# Mutating a nanobody against a DUF1367 family protein

The target was a DUF1367 family protein from Pseudomonadota.

Target sequence: MDIMLVKTPGGALAPVDAEAREMVDKLKLGQGIQASVRRARNVRFHRKGMALFRLAYDVWEPLTPLEYKGLPVAKDFERFRKDMTILAGFYKAVYNARGEVRLEAESLRFSSMSEERFEEVFNAVLNVVWSRVLKAAGYASVEDVEEVIEELLRFDQ

Starting nanobody, numbered sequentially along the chain: DVQLVESGGGLVQAGGSLRVSCAASGRTSLLVAMGWFRQAPGKEREFVAAIHLLVDSTYYADSVKGRFTISRDSAKNTVYLQMNSLKPEDTAVYYCAADEFSLNPEDLPRDNYQYWGQGTQVTVSS

Every structure and binding outcome described here was predicted by computation, and none was measured.

## 1. N104Y

The first mutation, N104Y in the binder's CDR3, was predicted to be damaging. Asn104 had made a hydrogen bond to target Arg102, and with tyrosine there the nanobody could not be placed reliably. The much longer aromatic side chain probably could not reproduce the geometry of a compact amide. The starting design remained the template.

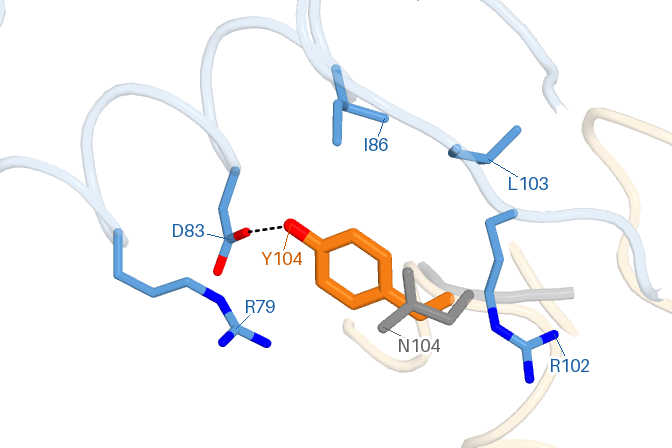
N104Y near target Asp83, Ile86, Arg102 and Leu103, with the old side chain gray, the new one orange and target residues blue. Only one of the repeated predictions is pictured each time, with dashes for its possible hydrogen bonds; the text counts only contacts that most of the models share.

## 2. L54N, L103Y and P105K

Combining L54N in CDR2 with L103Y and P105K in CDR3 was predicted to be severely damaging. In the template, binder Leu54 made a backbone hydrogen bond to target Tyr91, binder Leu103 lay against target Asp83 and Leu87, and binder Pro105 rested on target Leu103. The candidate had no convincing binding mode. Added polarity and bulk may have suited this largely hydrophobic surface poorly, but no single mutation could be blamed.

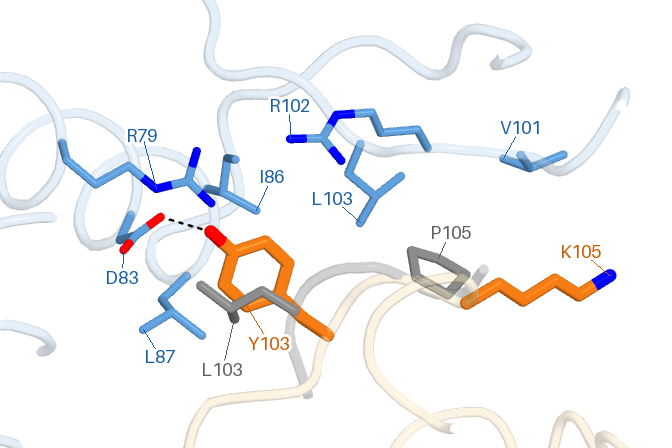
L103Y and P105K with target Asp83, Ile86, Leu87 and Leu103.

## 3. L103V

L103V on its own was predicted to be advantageous. The binder's new valine kept the leucine's contacts with target Asp83 and Leu87 and added Ile86, suggesting that a shorter, branched side chain sat better against this helix. Next door, binder Asn104 gained packing against target Arg102 and a hydrogen bond to the backbone of target Leu103. Although binder Leu54 and Glu106 each lost a backbone hydrogen bond, this candidate became the template.

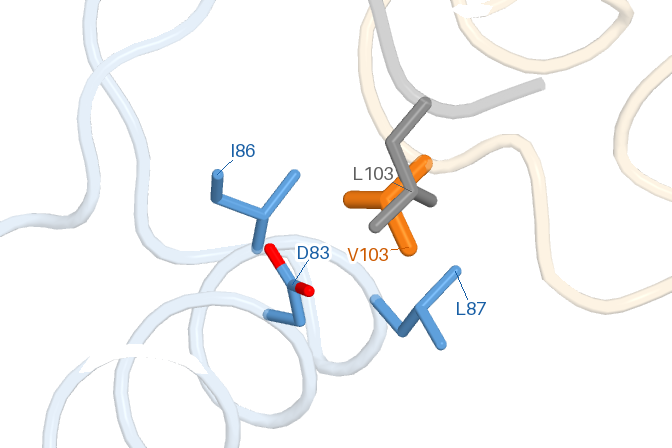
L103V beside target Asp83, Ile86 and Leu87.

## 4. H52N, P105L and E106N

The next candidate joined H52N in CDR2 to P105L and E106N in CDR3, and the predicted effect was advantageous. Binder position 52 grazed target Leu103 both before and after, while Leu105 gave up the proline's contact with it. Binder Glu106 had formed a salt bridge with target Arg102 and a hydrogen bond to Asn96. The asparagine instead hydrogen-bonded to that arginine and the target's Val101 backbone, and lay against target Glu100.

CDR2 also engaged more fully, with Leu54 reaching target Leu103, and Ser57 and Tyr59 meeting target Val101. A neutral amide may have fitted more easily beside the target's glutamate, though its contribution was not isolated. All three mutations were carried forward.

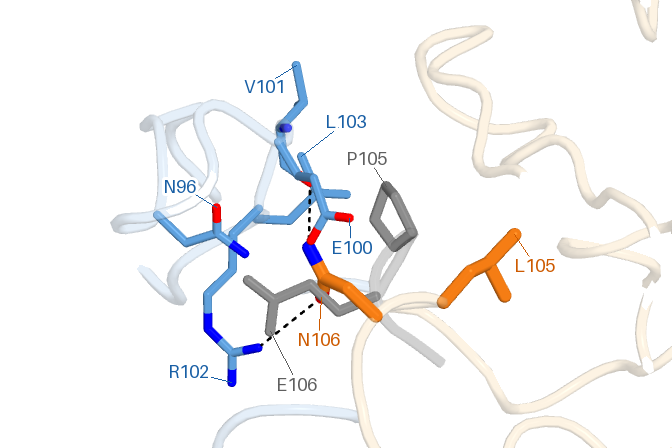
E106N and P105L with target Asn96, Glu100, Val101, Arg102 and Leu103.

## 5. L30R, D99L and Y113L

L30R in CDR1, together with D99L and Y113L in CDR3, was predicted to be very damaging, and no dependable complex emerged. Binder Leu30 had leaned on target Ser131 and Arg132, with a backbone hydrogen bond to the latter. Binder Asp99 had no consistent contact, and Tyr113 only brushed target Leu63. Repulsion between the new arginine and target Arg132 was a plausible cause, although the other mutations could have reshaped CDR3.

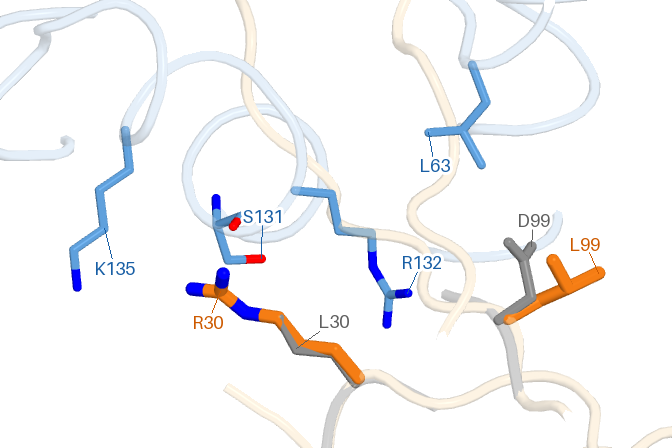
L30R and D99L, superimposed on the earlier design's pose, with target Leu63, Ser131, Arg132 and Lys135.

## 6. N52Y

For N52Y in CDR2, the prediction was strongly damaging. The tyrosine packed against target Leu103, which the asparagine had scarcely reached. However, binder Leu54 lost that same leucine, Ser57 lost target Val101, and Asn106 lost its hydrogen bond to the Val101 backbone. The ring seemed to win its own contact by displacing its neighbours.

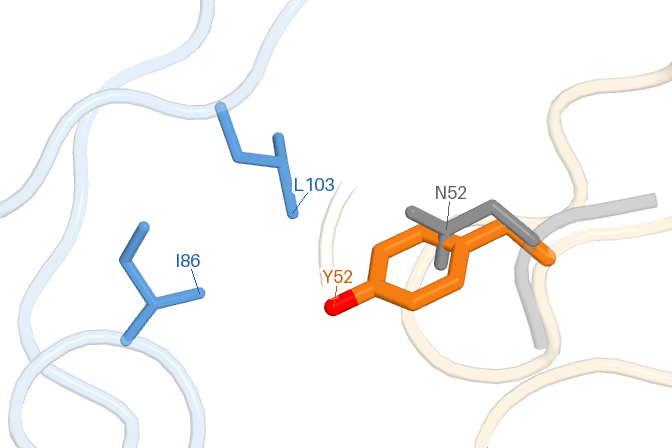
N52Y with target Ile86 and Leu103.

## 7. V32Y, V103E and N112S

A candidate carrying V32Y in CDR1 with V103E and N112S in CDR3 was predicted to be highly damaging. Both binder valines had touched target Leu87, Val103 also meeting Asp83 and Ile86, while binder Asn112 had rested on target Leu63 and Thr64. The candidate's placement was uncertain. A glutamate beside target Asp83 and a large ring crowding Leu87 were both likely liabilities, but the three effects could not be separated.

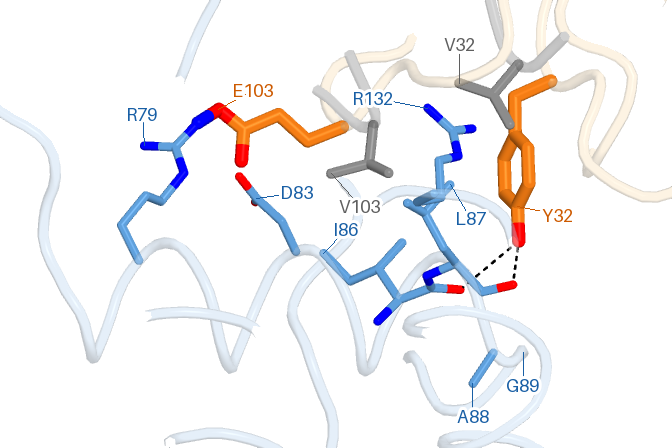
V103E and V32Y among target Asp83, Ile86, Leu87 and Arg132.

## 8. D107G

D107G in CDR3 was predicted to be severely damaging. Binder Asp107 had formed a salt bridge with target Arg102, whereas glycine made no lasting contact, and the adjacent Asn106 lost its hydrogen bond to the target's Val101 backbone. Losing the charge pair was the simplest explanation, and glycine may also have loosened the loop.

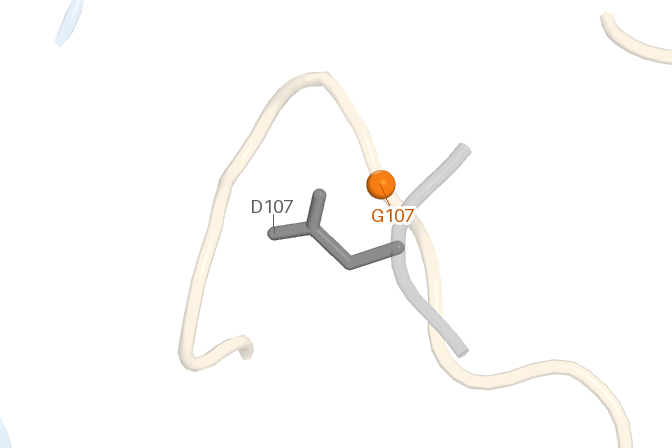
D107G, with the old binder superimposed on the new pose.

## 9. P109M

Further along CDR3, P109M had a very damaging predicted effect. The proline had sat against target Tyr68, and methionine found no steady partner despite being hydrophobic. The salt bridge from binder Asp107 to target Arg102 also disappeared, as did the bond from Asn106 to target Val101. These losses suggested that proline's rigid backbone helped position the preceding residues.

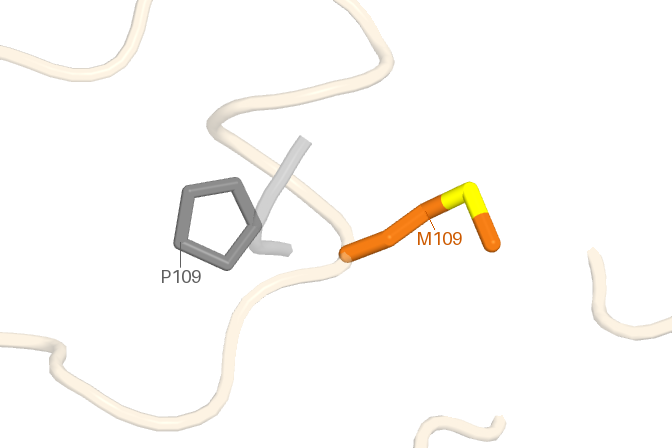
P109M, with the old binder overlaid on the new pose.

## 10. S102R

S102R in CDR3 was predicted to be advantageous and was carried into the template. Neither serine nor arginine touched the target consistently. Elsewhere, binder Leu108 gained contact with target Tyr68, while Tyr59 lost its hydrogen bond to target Val101, Val103 its packing against target Asp83, and Asn104 its packing against target Leu103. The contacts did not explain the improvement.

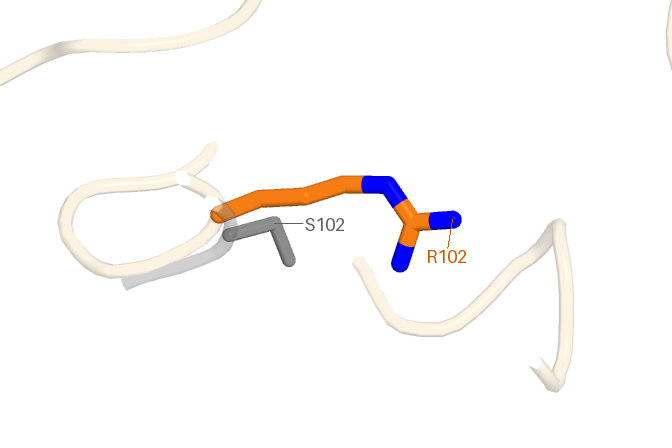
The S102R mutation in the binder.

## 11. F101S

The CDR3 mutation F101S was predicted to be strongly damaging. Binder Phe101 had nestled against target Met84, Arg132 and Val133, bridging two helical segments, and the serine variant had no well-defined position on the target. A small polar side chain presumably could not replace the ring's broad hydrophobic surface.

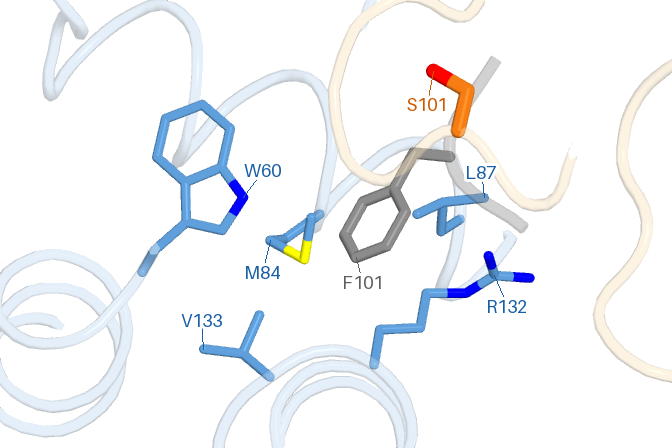
F101S with target Trp60, Met84, Leu87, Arg132 and Val133.

## 12. F101Y

F101Y, at the same position, was also predicted to be highly damaging. The tyrosine kept target Met84 but left Arg132 and Val133 for Trp60, Leu87 and Asp83, hydrogen-bonding to the aspartate. The nanobody shifted: its Val32 lost target Leu87, its Val103 lost target Ile86, and its Glu100 lost a backbone hydrogen bond to target Arg132. Together with the serine result, this suggested a preference for a large, wholly nonpolar side chain.

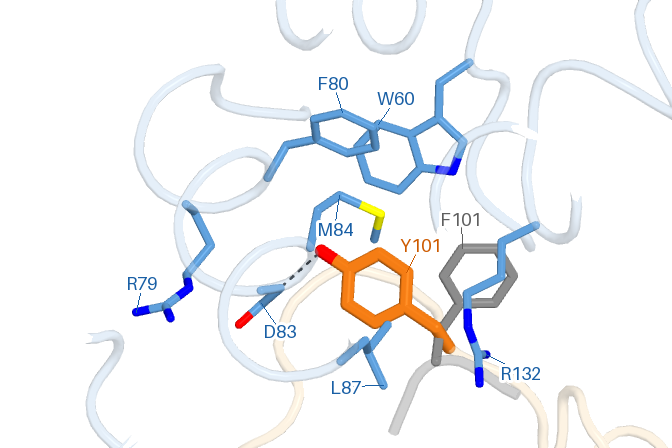
F101Y with target Trp60, Asp83, Met84, Leu87 and Arg132.

## 13. N52F

Back in CDR2, N52F was predicted to be damaging. Phenylalanine did not keep even the asparagine's marginal contact with target Leu103, and binder Asn106 lost the hydrogen bond it made to target Glu100 in this template. Both aromatic replacements at position 52 had therefore fared poorly, which pointed to bulk as the shared problem.

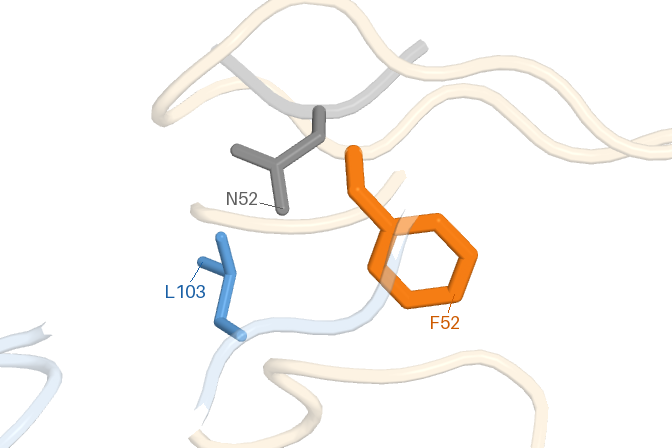
N52F beside target Leu103.

## 14. Y113Q

Y113Q, near the end of CDR3, was predicted to be severely damaging. The tyrosine had only skimmed target Leu63, and the glutamine only skimmed Thr64, so direct contacts explained little. Elsewhere, binder Leu30 lost target Ser131, Val103 lost target Leu87, and Asn106 lost its bond to target Glu100. New polar contacts, including a salt bridge from binder Glu44 to target Lys69, did not compensate. The tyrosine may have supported the shape of CDR3.

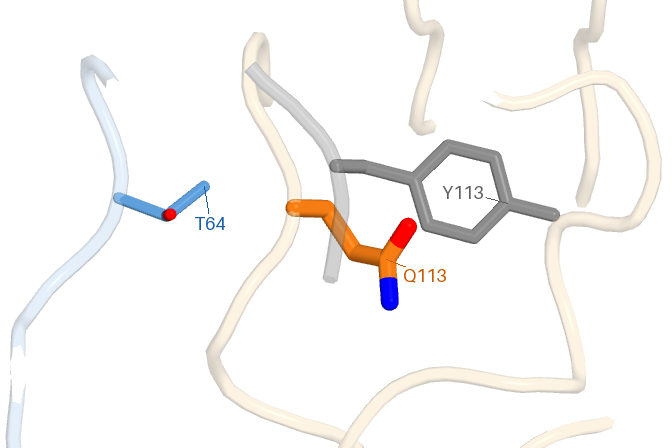
Y113Q near target Thr64, with the old binder superimposed on the new pose.

## 15. L54Y

The CDR2 mutation L54Y was predicted to be tolerated, with essentially no change. Leucine had lain against target Tyr91 and Leu103. Tyrosine kept the first contact and traded the second for target Leu87, also hydrogen-bonding to its backbone. The exchange appeared roughly even, suggesting room for a ring here. The template kept Leu54.

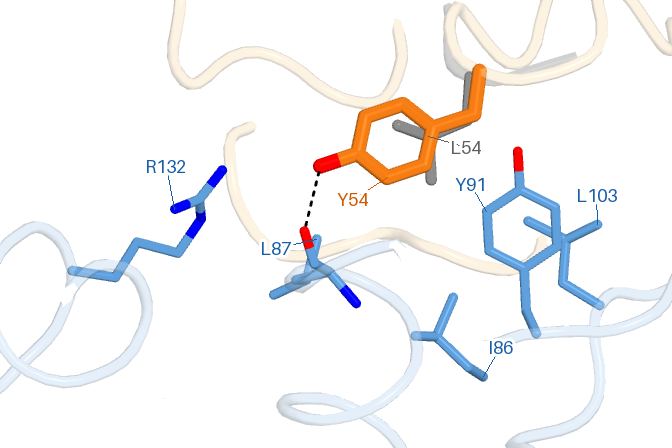
L54Y with target Leu87, Tyr91 and Leu103.

## 16. V55K

At the neighbouring position, V55K was predicted to be very damaging. Binder Val55 had fitted against target Tyr91 and Leu103, and with lysine no reliable binding arrangement was found. Placing a long, charged side chain against this hydrophobic patch probably carried a heavy cost in lost hydration.

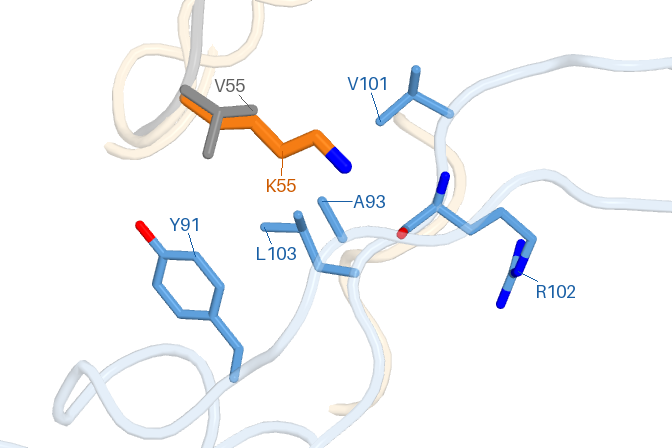
V55K, overlaid on the earlier design's pose, with target Tyr91, Ala93, Val101 and Leu103.

## 17. P109E

The predicted effect of P109E in CDR3 was strongly damaging. In this template the proline touched both Thr64 and Tyr68 of the target, and glutamate held on to neither. Binder Tyr59 regained its hydrogen bond to the target's Val101 backbone without rescuing the candidate. Since neutral methionine had also fared badly, loss of the proline ring was a likelier cause than charge alone.

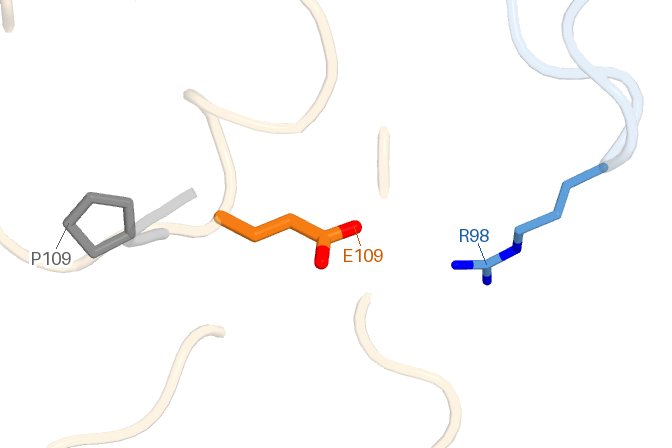
P109E with target Arg98, the old binder overlaid on the new pose.

## 18. V55I

V55I in CDR2 was predicted to be tolerated, leaving the design about level with the template. Isoleucine preserved the contacts with target Tyr91 and Leu103, consistent with a site that accepted branched hydrophobic residues. Binder Arg27 no longer lay near the like-charged target Lys135, but binder Ser57 lost contact with target Val101. The mutation was not carried forward.

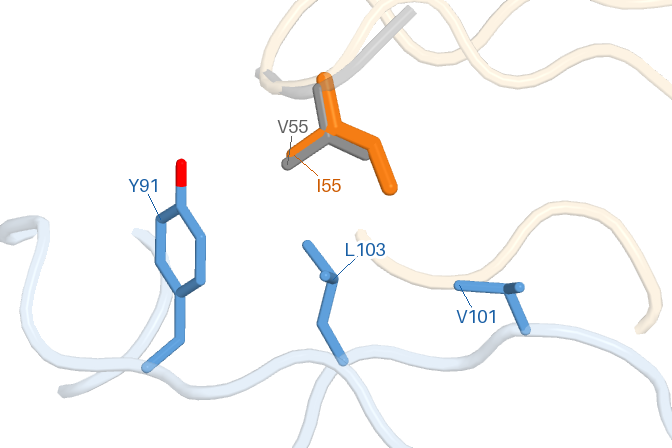
V55I with target Tyr91, Val101 and Leu103.

## The final design and what the target favored

The best design was candidate 10, carrying H52N, S102R, L103V, P105L and E106N. It was predicted to be far better than the starting nanobody, and its interface was modelled with confidence.

Final sequence: DVQLVESGGGLVQAGGSLRVSCAASGRTSLLVAMGWFRQAPGKEREFVAAINLLVDSTYYADSVKGRFTISRDSAKNTVYLQMNSLKPEDTAVYYCAADEFRVNLNDLPRDNYQYWGQGTQVTVSS

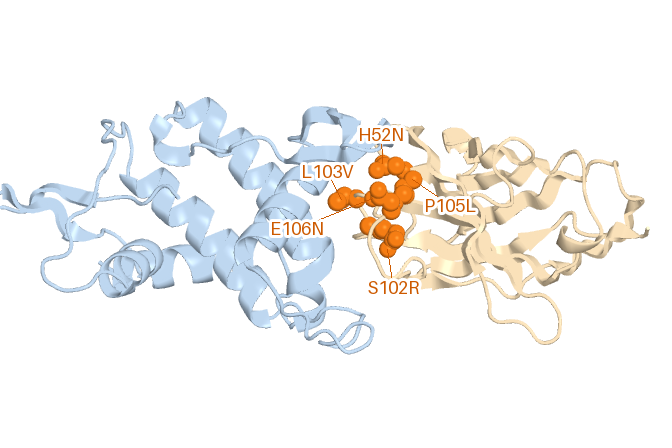
The final complex, with the target pale blue, the binder pale orange and side chains that differ from the start shown as orange spheres.

The predictions favored a closely fitted hydrophobic centre. On the target's helices, that meant phenylalanine at binder position 101 against Met84, Arg132 and Val133, and valine at 103 against Ile86 and Leu87, flanked by binder Leu30 and Val32. The strand patch of target Tyr91 and Leu103 suited valine or isoleucine at binder position 55, with leucine or tyrosine at 54.

Around this centre, the favored design met the target's Glu100 to Leu103 strand with short polar side chains: asparagines at binder positions 104 and 106, and Asp107 paired with target Arg102. Binder Leu108, Pro109 and Asn112 covered the target loop bearing Leu63, Thr64 and Tyr68. Pro109 and Tyr113 were worth keeping, probably in part for loop shape, and arginine was preferred to serine at binder position 102 for reasons the contacts left open.

The predictions argued against aromatic bulk at binder positions 52 and 104, lysine at 55, hydroxyl-bearing residues at 101 and glycine at 107. They also gave little reward for a new contact that came at the expense of several established ones.